# Side-chain changes in a minibinder against a HigB family toxin

Target sequence: MNVEGKDILFRFLKKNRGDSRLVDAATQLIKDLEEAEVKSLDHLYKLRNGVDKVHNDGFYFFDVNLHRALILVRFFADRAIIVWFGSHKQYMSTFKNNKNSIENGSEKTGISTKRI

Starting binder sequence: MKRRLKRLIRRYIRLIRRIERLGPRASSAAKILRRVARFQLQVALFFFKDDEELAEYEEEEEYNDEEYAEMYDEEDLVEMLEEGLDIFEELLNQ

Backbone model:
Amino acid sequence: MNVEGKDILFRFLKKNRGDSRLVDAATQLIKDLEEAEVKSLDHLYKLRNGVDKVHNDGFYFFDVNLHRALILVRFFADRAIIVWFGSHKQYMSTFKNNKNSIENGSEKTGISTKRI
Amino acid sequence: MKRRLKRLIRRYIRLIRRIERLGPRASSAAKILRRVARFQLQVALFFFKDDEELAEYEEEEEYNDEEYAEMYDEEDLVEMLEEGLDIFEELLNQ
């Protein structure tokens, strides 16, 4: 696939190059996606362990050695777009806390726009 | 570099406001992108904590972004935000 947004990941890895397991796992993720002809979710699950679908909008979380990558996958466009990368702690606080749960569908952070 | 980053911060604020104005009608993708954009915005605002113009955009968030912000220099952040805006604008315009 054509992998976009790699700079988000590589800049994170630059600051963490002492964590060889993270660097190796993240490098392997990019290699797996670039070398593969992934045409369906079933192909994606066979390609990688630790893939979690996020709604039907083409977003997936990928496990990367105690970290998570949020990737938009467009199977018919042959694109994988990295939009976010962070530690498991950052993943939990950003996407899984009670205020920010994706499953709720509603968003509490409307208060942040009061200052606009 | 700081001027360019500040311009990107303002673009992120407008993007987030655009999604928020959709309210409950926002798609699941738009809601995900809003969360990502808000996270990236707070990381970028860490570099401007002494700036009076931008102080009002700091949010009350439970997670600690200081550790994340320390991983990036300003150039890394500019490139990350530019790439994110291109993606977010494409997805919201569908």
């Amino acid at each position: 696939m054509n992998v976009e947004g790699k700079d988000i990941l590589f800049r994170f890895l630059k600051k963490n190059r002492g964590d060889s397991r993270l660097v190796d796992a993240a490098t392997q993720l990019i290699k797996d996606l670039e070398e593969a002809e992934v045409k369906s979710l079933d192909h994606l699950y066979k390609l990688r362990n630790g893939v979690d679908k996020v709604h039907n909008d083409g977003f997936y979380f990928f496990d990367v050695n105690l970290h998570r990558a949020l990737i938009l996958v467009r199977f018919f466009a042959d694109r994988a777009i990295i939009v976010w990368f962070g530690s498991h702690k950052q993943y939990m606080s950003t996407f899984k806390n009670n205020k920010n749960s994706i499953e709720n569908g509603s968003e509490k952070t409307g208060i942040s726009t009061k200052r606009i | 570099m700081k001027r360019r980053l500040k311009r990107l911060i303002r673009r992120y604020i407008r993007l987030i406001r655009r999604i928020e104005r959709l309210g409950p009608r926002a798609s699941s993708a738009a809601k995900i992108l809003r969360r990502v954009a808000r996270f990236q915005l707070q990381v970028a605002l860490f570099f401007f904590k002494d700036d009076e113009e931008l102080a009002e955009y700091e949010e009350e968030e439970e997670y600690n972004d200081e550790e994340y912000a320390e991983m990036y220099d300003e150039e890394d952040l500019v490139e990350m935000l530019e790439e994110g805006l291109d993606i977010f604008e494409e997805l919201l315009n569908q």

The target is a type II toxin-antitoxin system HigB family toxin from Dyadobacter. The site spans strand residues such as Phe59, Ile81 and Trp84, flanked by helices bearing Arg11, Phe12 and Phe95. The 94-residue binder meets it mainly through helices 2, 4 and 5.

All structures and outcomes here are computed, with no laboratory measurement behind them. Each trial modifies the best design so far, called the template.

## Trial 1: R17Y and E83K

With R17Y and E83K, the predicted bond with the target is about as strong as the template's. Binder position 17 makes no stable contact either way. Lys83 removes a like-charge pairing with target Asp7 but gives up the touch on Gly5, so the effects may cancel.

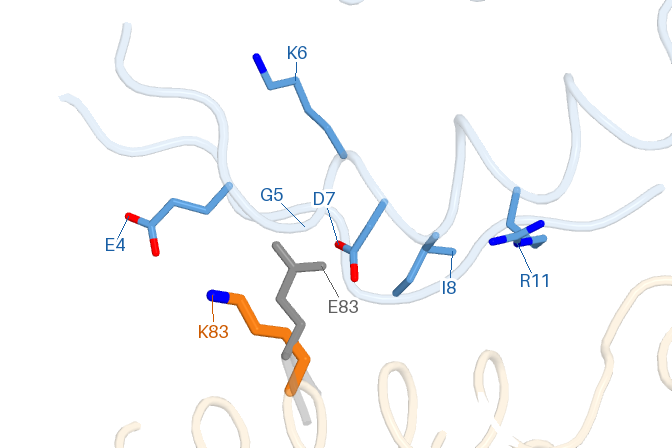
E83K near target Gly5 and Asp7, with the old side chain gray, the new one orange and target residues blue. Only one of the repeated predictions is pictured each time, with dashes for its possible hydrogen bonds; only those that persist from model to model count as bonds in the text.

## Trial 2: E20D, L33D and M71I

The E20D, L33D and M71I variant has a weakened predicted interaction. It cannot be placed reliably, so only the old contacts offer clues. Binder Leu33 rests on target Phe59, where a charged aspartate would probably fit poorly. Met71, which lies against target Phe12 and Lys15, may also matter; Glu20 has no lasting partner.

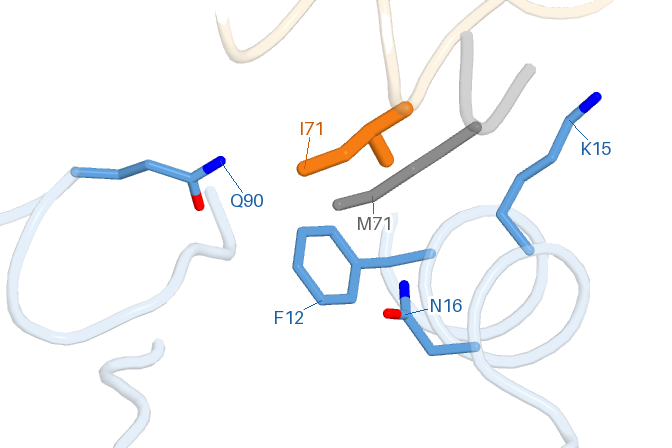
M71I with target Phe12 and Lys15.

## Trial 3: A29N, L33F and I87L

For A29N, L33F and I87L, the prediction is probably no real difference in affinity. Binder position 29 loses its backbone hydrogen bond to target Asp57, and Phe33 leaves target Phe59 as the binder shifts. Leu87 still covers target Ile81. The lost contacts appear dispensable here.

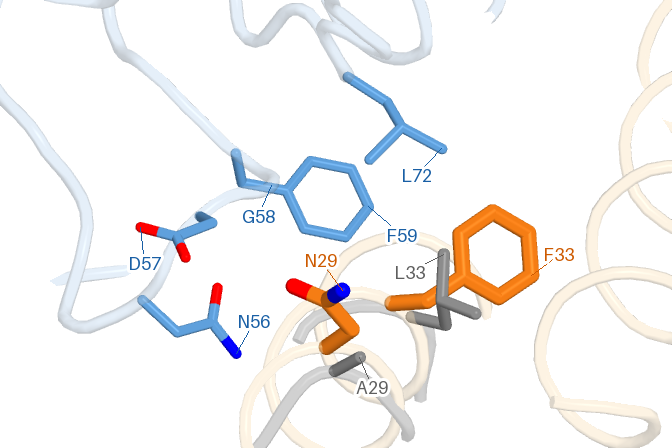
A29N and L33F near target Asp57 and Phe59.

## Trial 4: I16A, I32L and D76E

With I16A, I32L and D76E, the modelled bond is weaker than the template's. No dependable complex emerges. Binder Ile32 nestles among target Val54, His55, Phe59 and Ile102, where leucine's different branching may fit less well. However, Ala16 could loosen the binder's own fold, and Asp76, which grazes target Arg11 and Lys15, changes too.

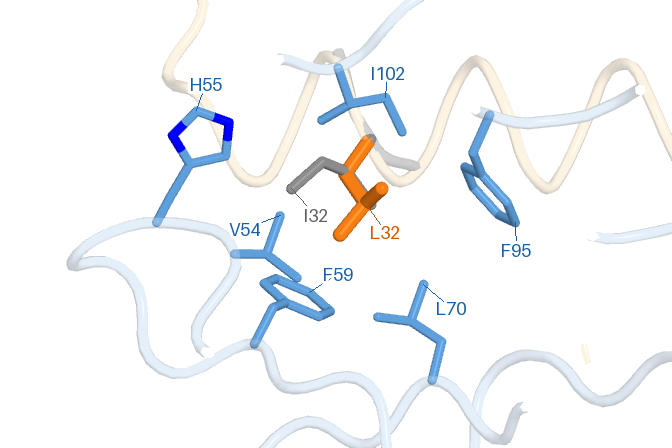
I32L among target Val54, His55, Phe59 and Ile102.

## Trial 5: S28K, R35T and E79Q

In the S28K, R35T and E79Q variant, the predicted interaction is preserved. Binder Lys28 stays against target His55. The short Thr35 keeps target Phe95 but loses arginine's backbone hydrogen bonds to Asn100 and Ser101. Gln79 replaces a salt bridge to target Arg11 with a hydrogen bond, suggesting that a neutral partner can serve.

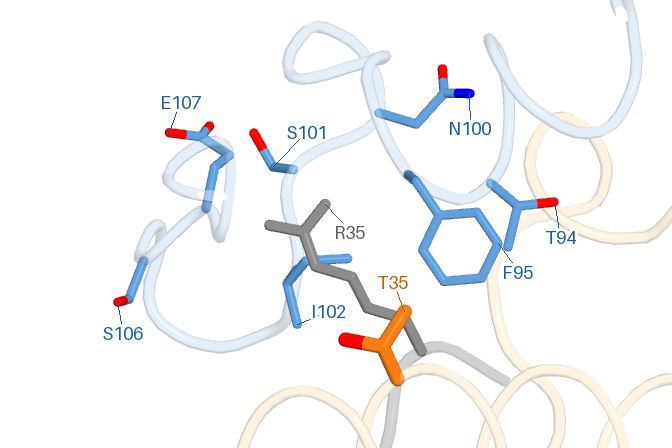
R35T with target Phe95, Asn100 and Ser101.

## Trial 6: A29V, L33F and L91N

A29V, L33F and L91N probably leave predicted affinity unchanged. Binder Val29 and Phe33 both lie on target Phe59, although the hydrogen bond to Asp57 disappears. Polar Asn91 only skims target Leu72, which Leu91 covers, so this hydrophobic contact seems expendable.

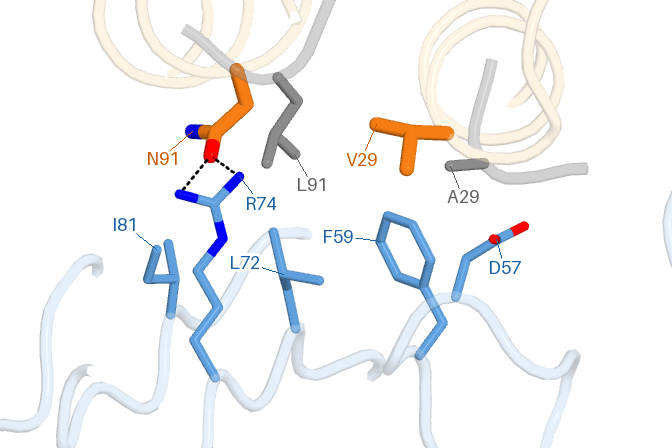
A29V and L91N with target Asp57, Phe59 and Leu72.

## Trial 7: S28K, Q40F and E79D

With S28K, Q40F and E79D, the predicted bond is stronger, and this variant becomes the template. Binder Gln40 only brushes target Ile8 and Val83, whereas Phe40 reaches Trp84. Lys28 retains target His55, and Asp79 the salt bridge to Arg11. Binder Phe88 also meets target Val83. The added aromatic packing is a plausible cause, but no change is isolated.

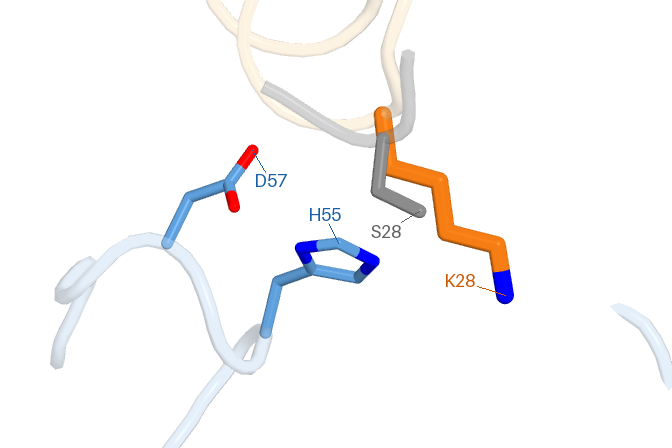
S28K beside target His55 and Asp57.

## Trial 8: Y68H and M71Q

In the Y68H and M71Q variant, the computed interaction holds steady. Binder His68 keeps target Gln90 but loses Phe12 and the hydrogen bond to the Phe85 backbone. Gln71 stays on target Phe12 and trades Lys15 for a hydrogen bond to Asn16, perhaps compensating.

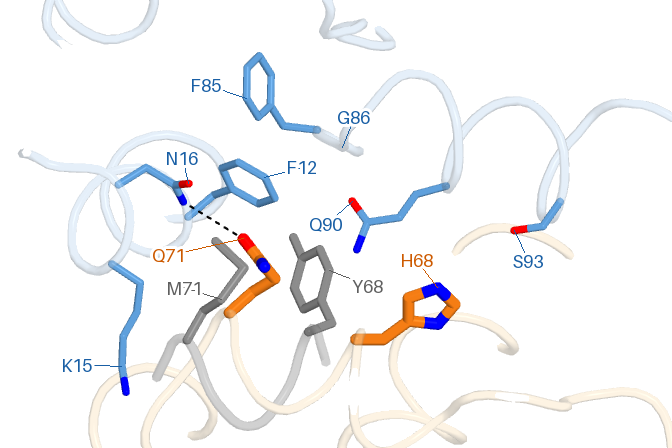
Y68H and M71Q with target Phe12, Asn16, Phe85 and Gln90.

## Trial 9: F40Q, V78L and D79E

F40Q, V78L and D79E probably bring a loss in predicted affinity. Binder position 78 stays off the target, and Glu79 bridges to target Arg11 just as aspartate does. The clearest difference is that Gln40 gives up the packing against target Trp84, making it the likeliest cause.

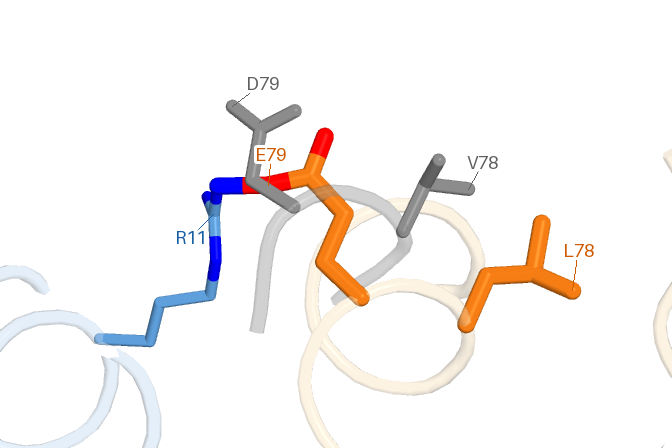
D79E and V78L near target Arg11.

## Trial 10: L33M, R35E and F39Y

With L33M, R35E and F39Y, the modelled bond matches the template's. Binder Met33 hardly reaches target Phe59, and Tyr39 keeps Trp84 while losing Thr94. Glu35 drops a hydrogen bond to target Asn98 yet still touches Phe95, suggesting that packing matters more than charge there. The binder shifts, and its Asp73 gains a salt bridge to target Lys14.

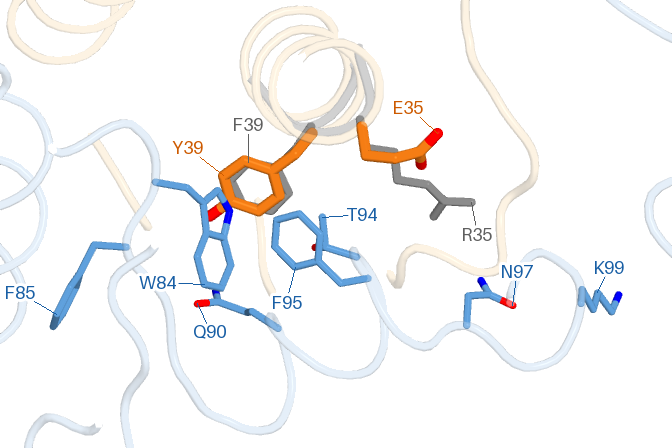
R35E and F39Y with target Trp84, Thr94 and Phe95.

## Trial 11: K28E and F40L

In the K28E and F40L variant, the predicted interaction is weakened. Binder Glu28 keeps target His55 and adds a backbone hydrogen bond to Asp57, though it brings a negative charge near that aspartate. Leu40 is hydrophobic but fails to hold target Trp84 as the binder shifts. Either change could be responsible.

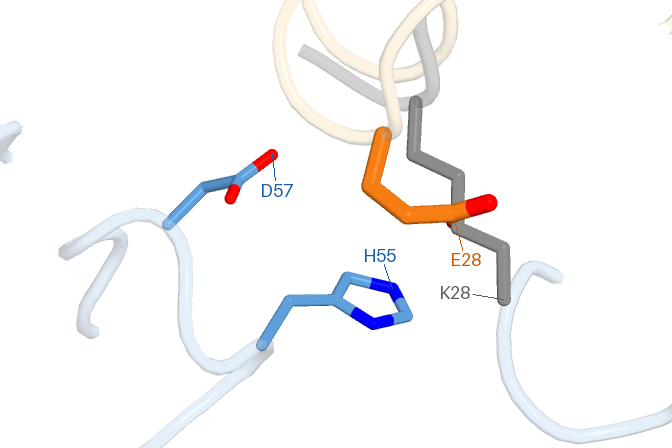
K28E beside target His55 and Asp57.

## Trial 12: F40L and Q94D

For F40L and Q94D, the prediction is a probable loss in affinity. Binder Asp94 turns a glancing contact with target Arg74 into a salt bridge, but Leu40 again misses Trp84, and binder Phe88 leaves target Val83. As F40L is shared with the previous trial, lost aromatic packing is the simplest inference.

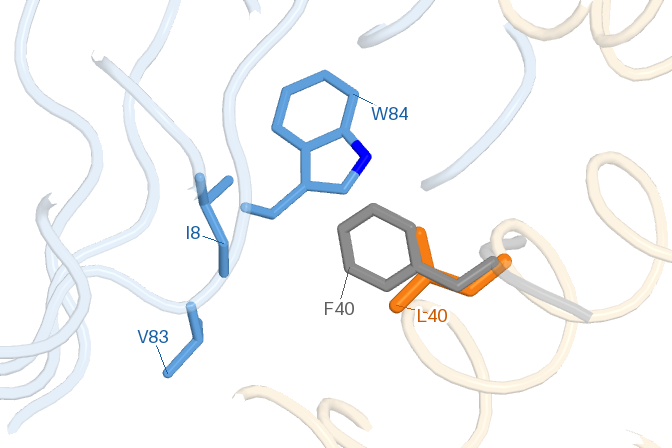
F40L near target Ile8, Val83 and Trp84.

## Trial 13: I32A, F40M and E83D

With I32A, F40M and E83D, the computed bond is weaker than the template's. Binder Ala32 still touches target Phe59, but flexible Met40 loses Trp84. The shorter Asp83 forfeits hydrogen bonds to the backbone of target Gly5, Lys6 and Asp7, pairing instead with Arg11. The binder also shifts, so the blame cannot be apportioned.

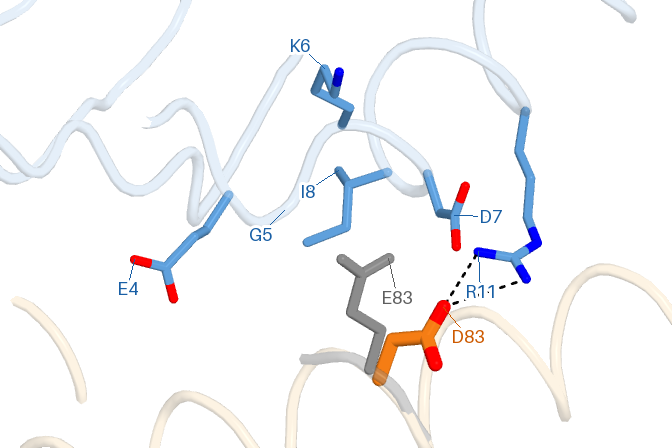
E83D with target Gly5, Lys6, Asp7 and Arg11.

## Trial 14: A29E and R35L

In the A29E and R35L variant, the predicted interaction is strengthened, and both changes enter the template. Binder Glu29 gives up target Asp57, keeps Phe59, reaches His55 and Leu72, and forms a salt bridge with Arg74. Leu35 loses the hydrogen bond to target Asn98 but adds Ile102 to its packing with Phe95 and Asn98. In the shifted complex, both charge pairing and hydrophobic burial could contribute.

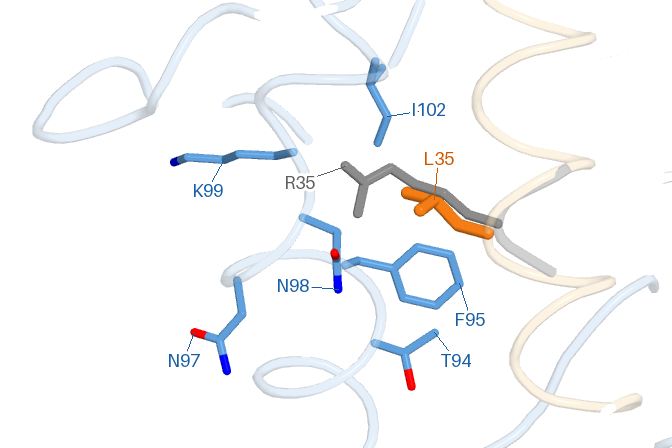
R35L with target Phe95, Asn98 and Ile102.

## Trial 15: K31E, L35F and R38Y

K31E, L35F and R38Y probably cause a large loss in predicted affinity. The binder finds no credible placement. In the template, its Lys31 lies on target Ile102 and Gly105, Leu35 sits by Phe95, and Arg38 grazes Asn98. Bulky rings might crowd this stretch, or the loss of positive charge might disfavor it, but no new contacts are available to decide.

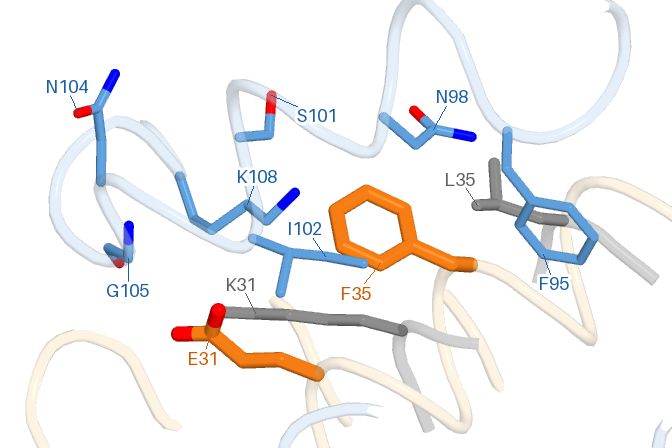
L35F and K31E near target Phe95, Ile102 and Gly105.

## Trial 16: L35R, F40Q and F88Y

With L35R, F40Q and F88Y, the predicted bond is stronger, and the variant becomes the template. Binder Arg35 keeps target Phe95 and hydrogen-bonds to the Thr94 backbone, while Gln40 only skims Val83 and Trp84. Tyr88 retains phenylalanine's packing on target Val83 and adds a hydrogen bond to its backbone.

Every earlier replacement of Phe40 accompanies a predicted loss, so its value appears to depend on context. The tyrosine hydroxyl may anchor the shifted binder well enough to make that ring unnecessary, although F88Y is never tested alone.

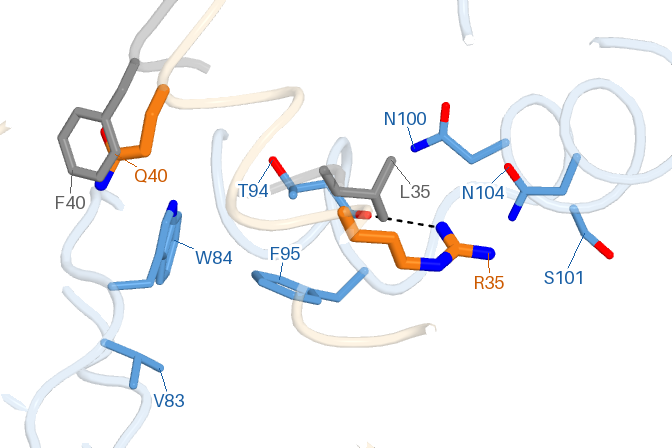
L35R and F40Q with target Val83, Trp84, Thr94 and Phe95.

## The final design

The best design overall comes from trial 16: MKRRLKRLIRRYIRLIRRIERLGPRASKEAKILRRVARFQLQVALFFFKDDEELAEYEEEEEYNDEEYAEMYDEEDLVDMLEEGLDIYEELLNQ

It carries S28K, A29E, E79D and F88Y, with positions 35 and 40 back at their starting residues. Its interface is confidently modelled, and its predicted binding is far better than the starting design's. Binder Glu29 now rests on target Phe59 without the Arg74 salt bridge.

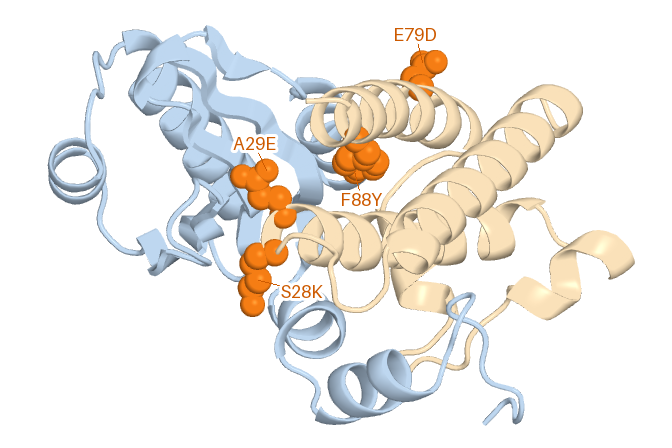
The final complex, with the target pale blue, the binder pale orange and side chains that differ from the start as orange spheres.

## What the target wants from a binder

The predictions favor hydrophobic coverage from helix 2: binder Ile32 on target Val54 and Phe59, Val36 on Trp84 and Phe95, and an aromatic residue at 39 on Trp84. Position 35 touches target Phe95 as arginine, leucine, threonine or glutamate. The favored designs also have either Phe40 against target Trp84 or Tyr88 hydrogen-bonded to the Val83 backbone.

Acidic residues suit the target's basic helix, with binder Asp73, Asp76 and Asp79 pairing with Lys15, Lys14 and Arg11, although glutamine is tolerated at 79. Binder Glu83 reaches the backbone of target Gly5 to Asp7, which aspartate fails to do. Nearby, binder Met71 covers target Phe12, and a branched aliphatic residue at 87 covers Ile81.

The predictions argue against replacing Phe40 while position 88 remains phenylalanine, and most strongly against combining Glu31, Phe35 and Tyr38. Aspartate at 33 and leucine or alanine at 32 also warrant caution, though each appears only alongside other changes.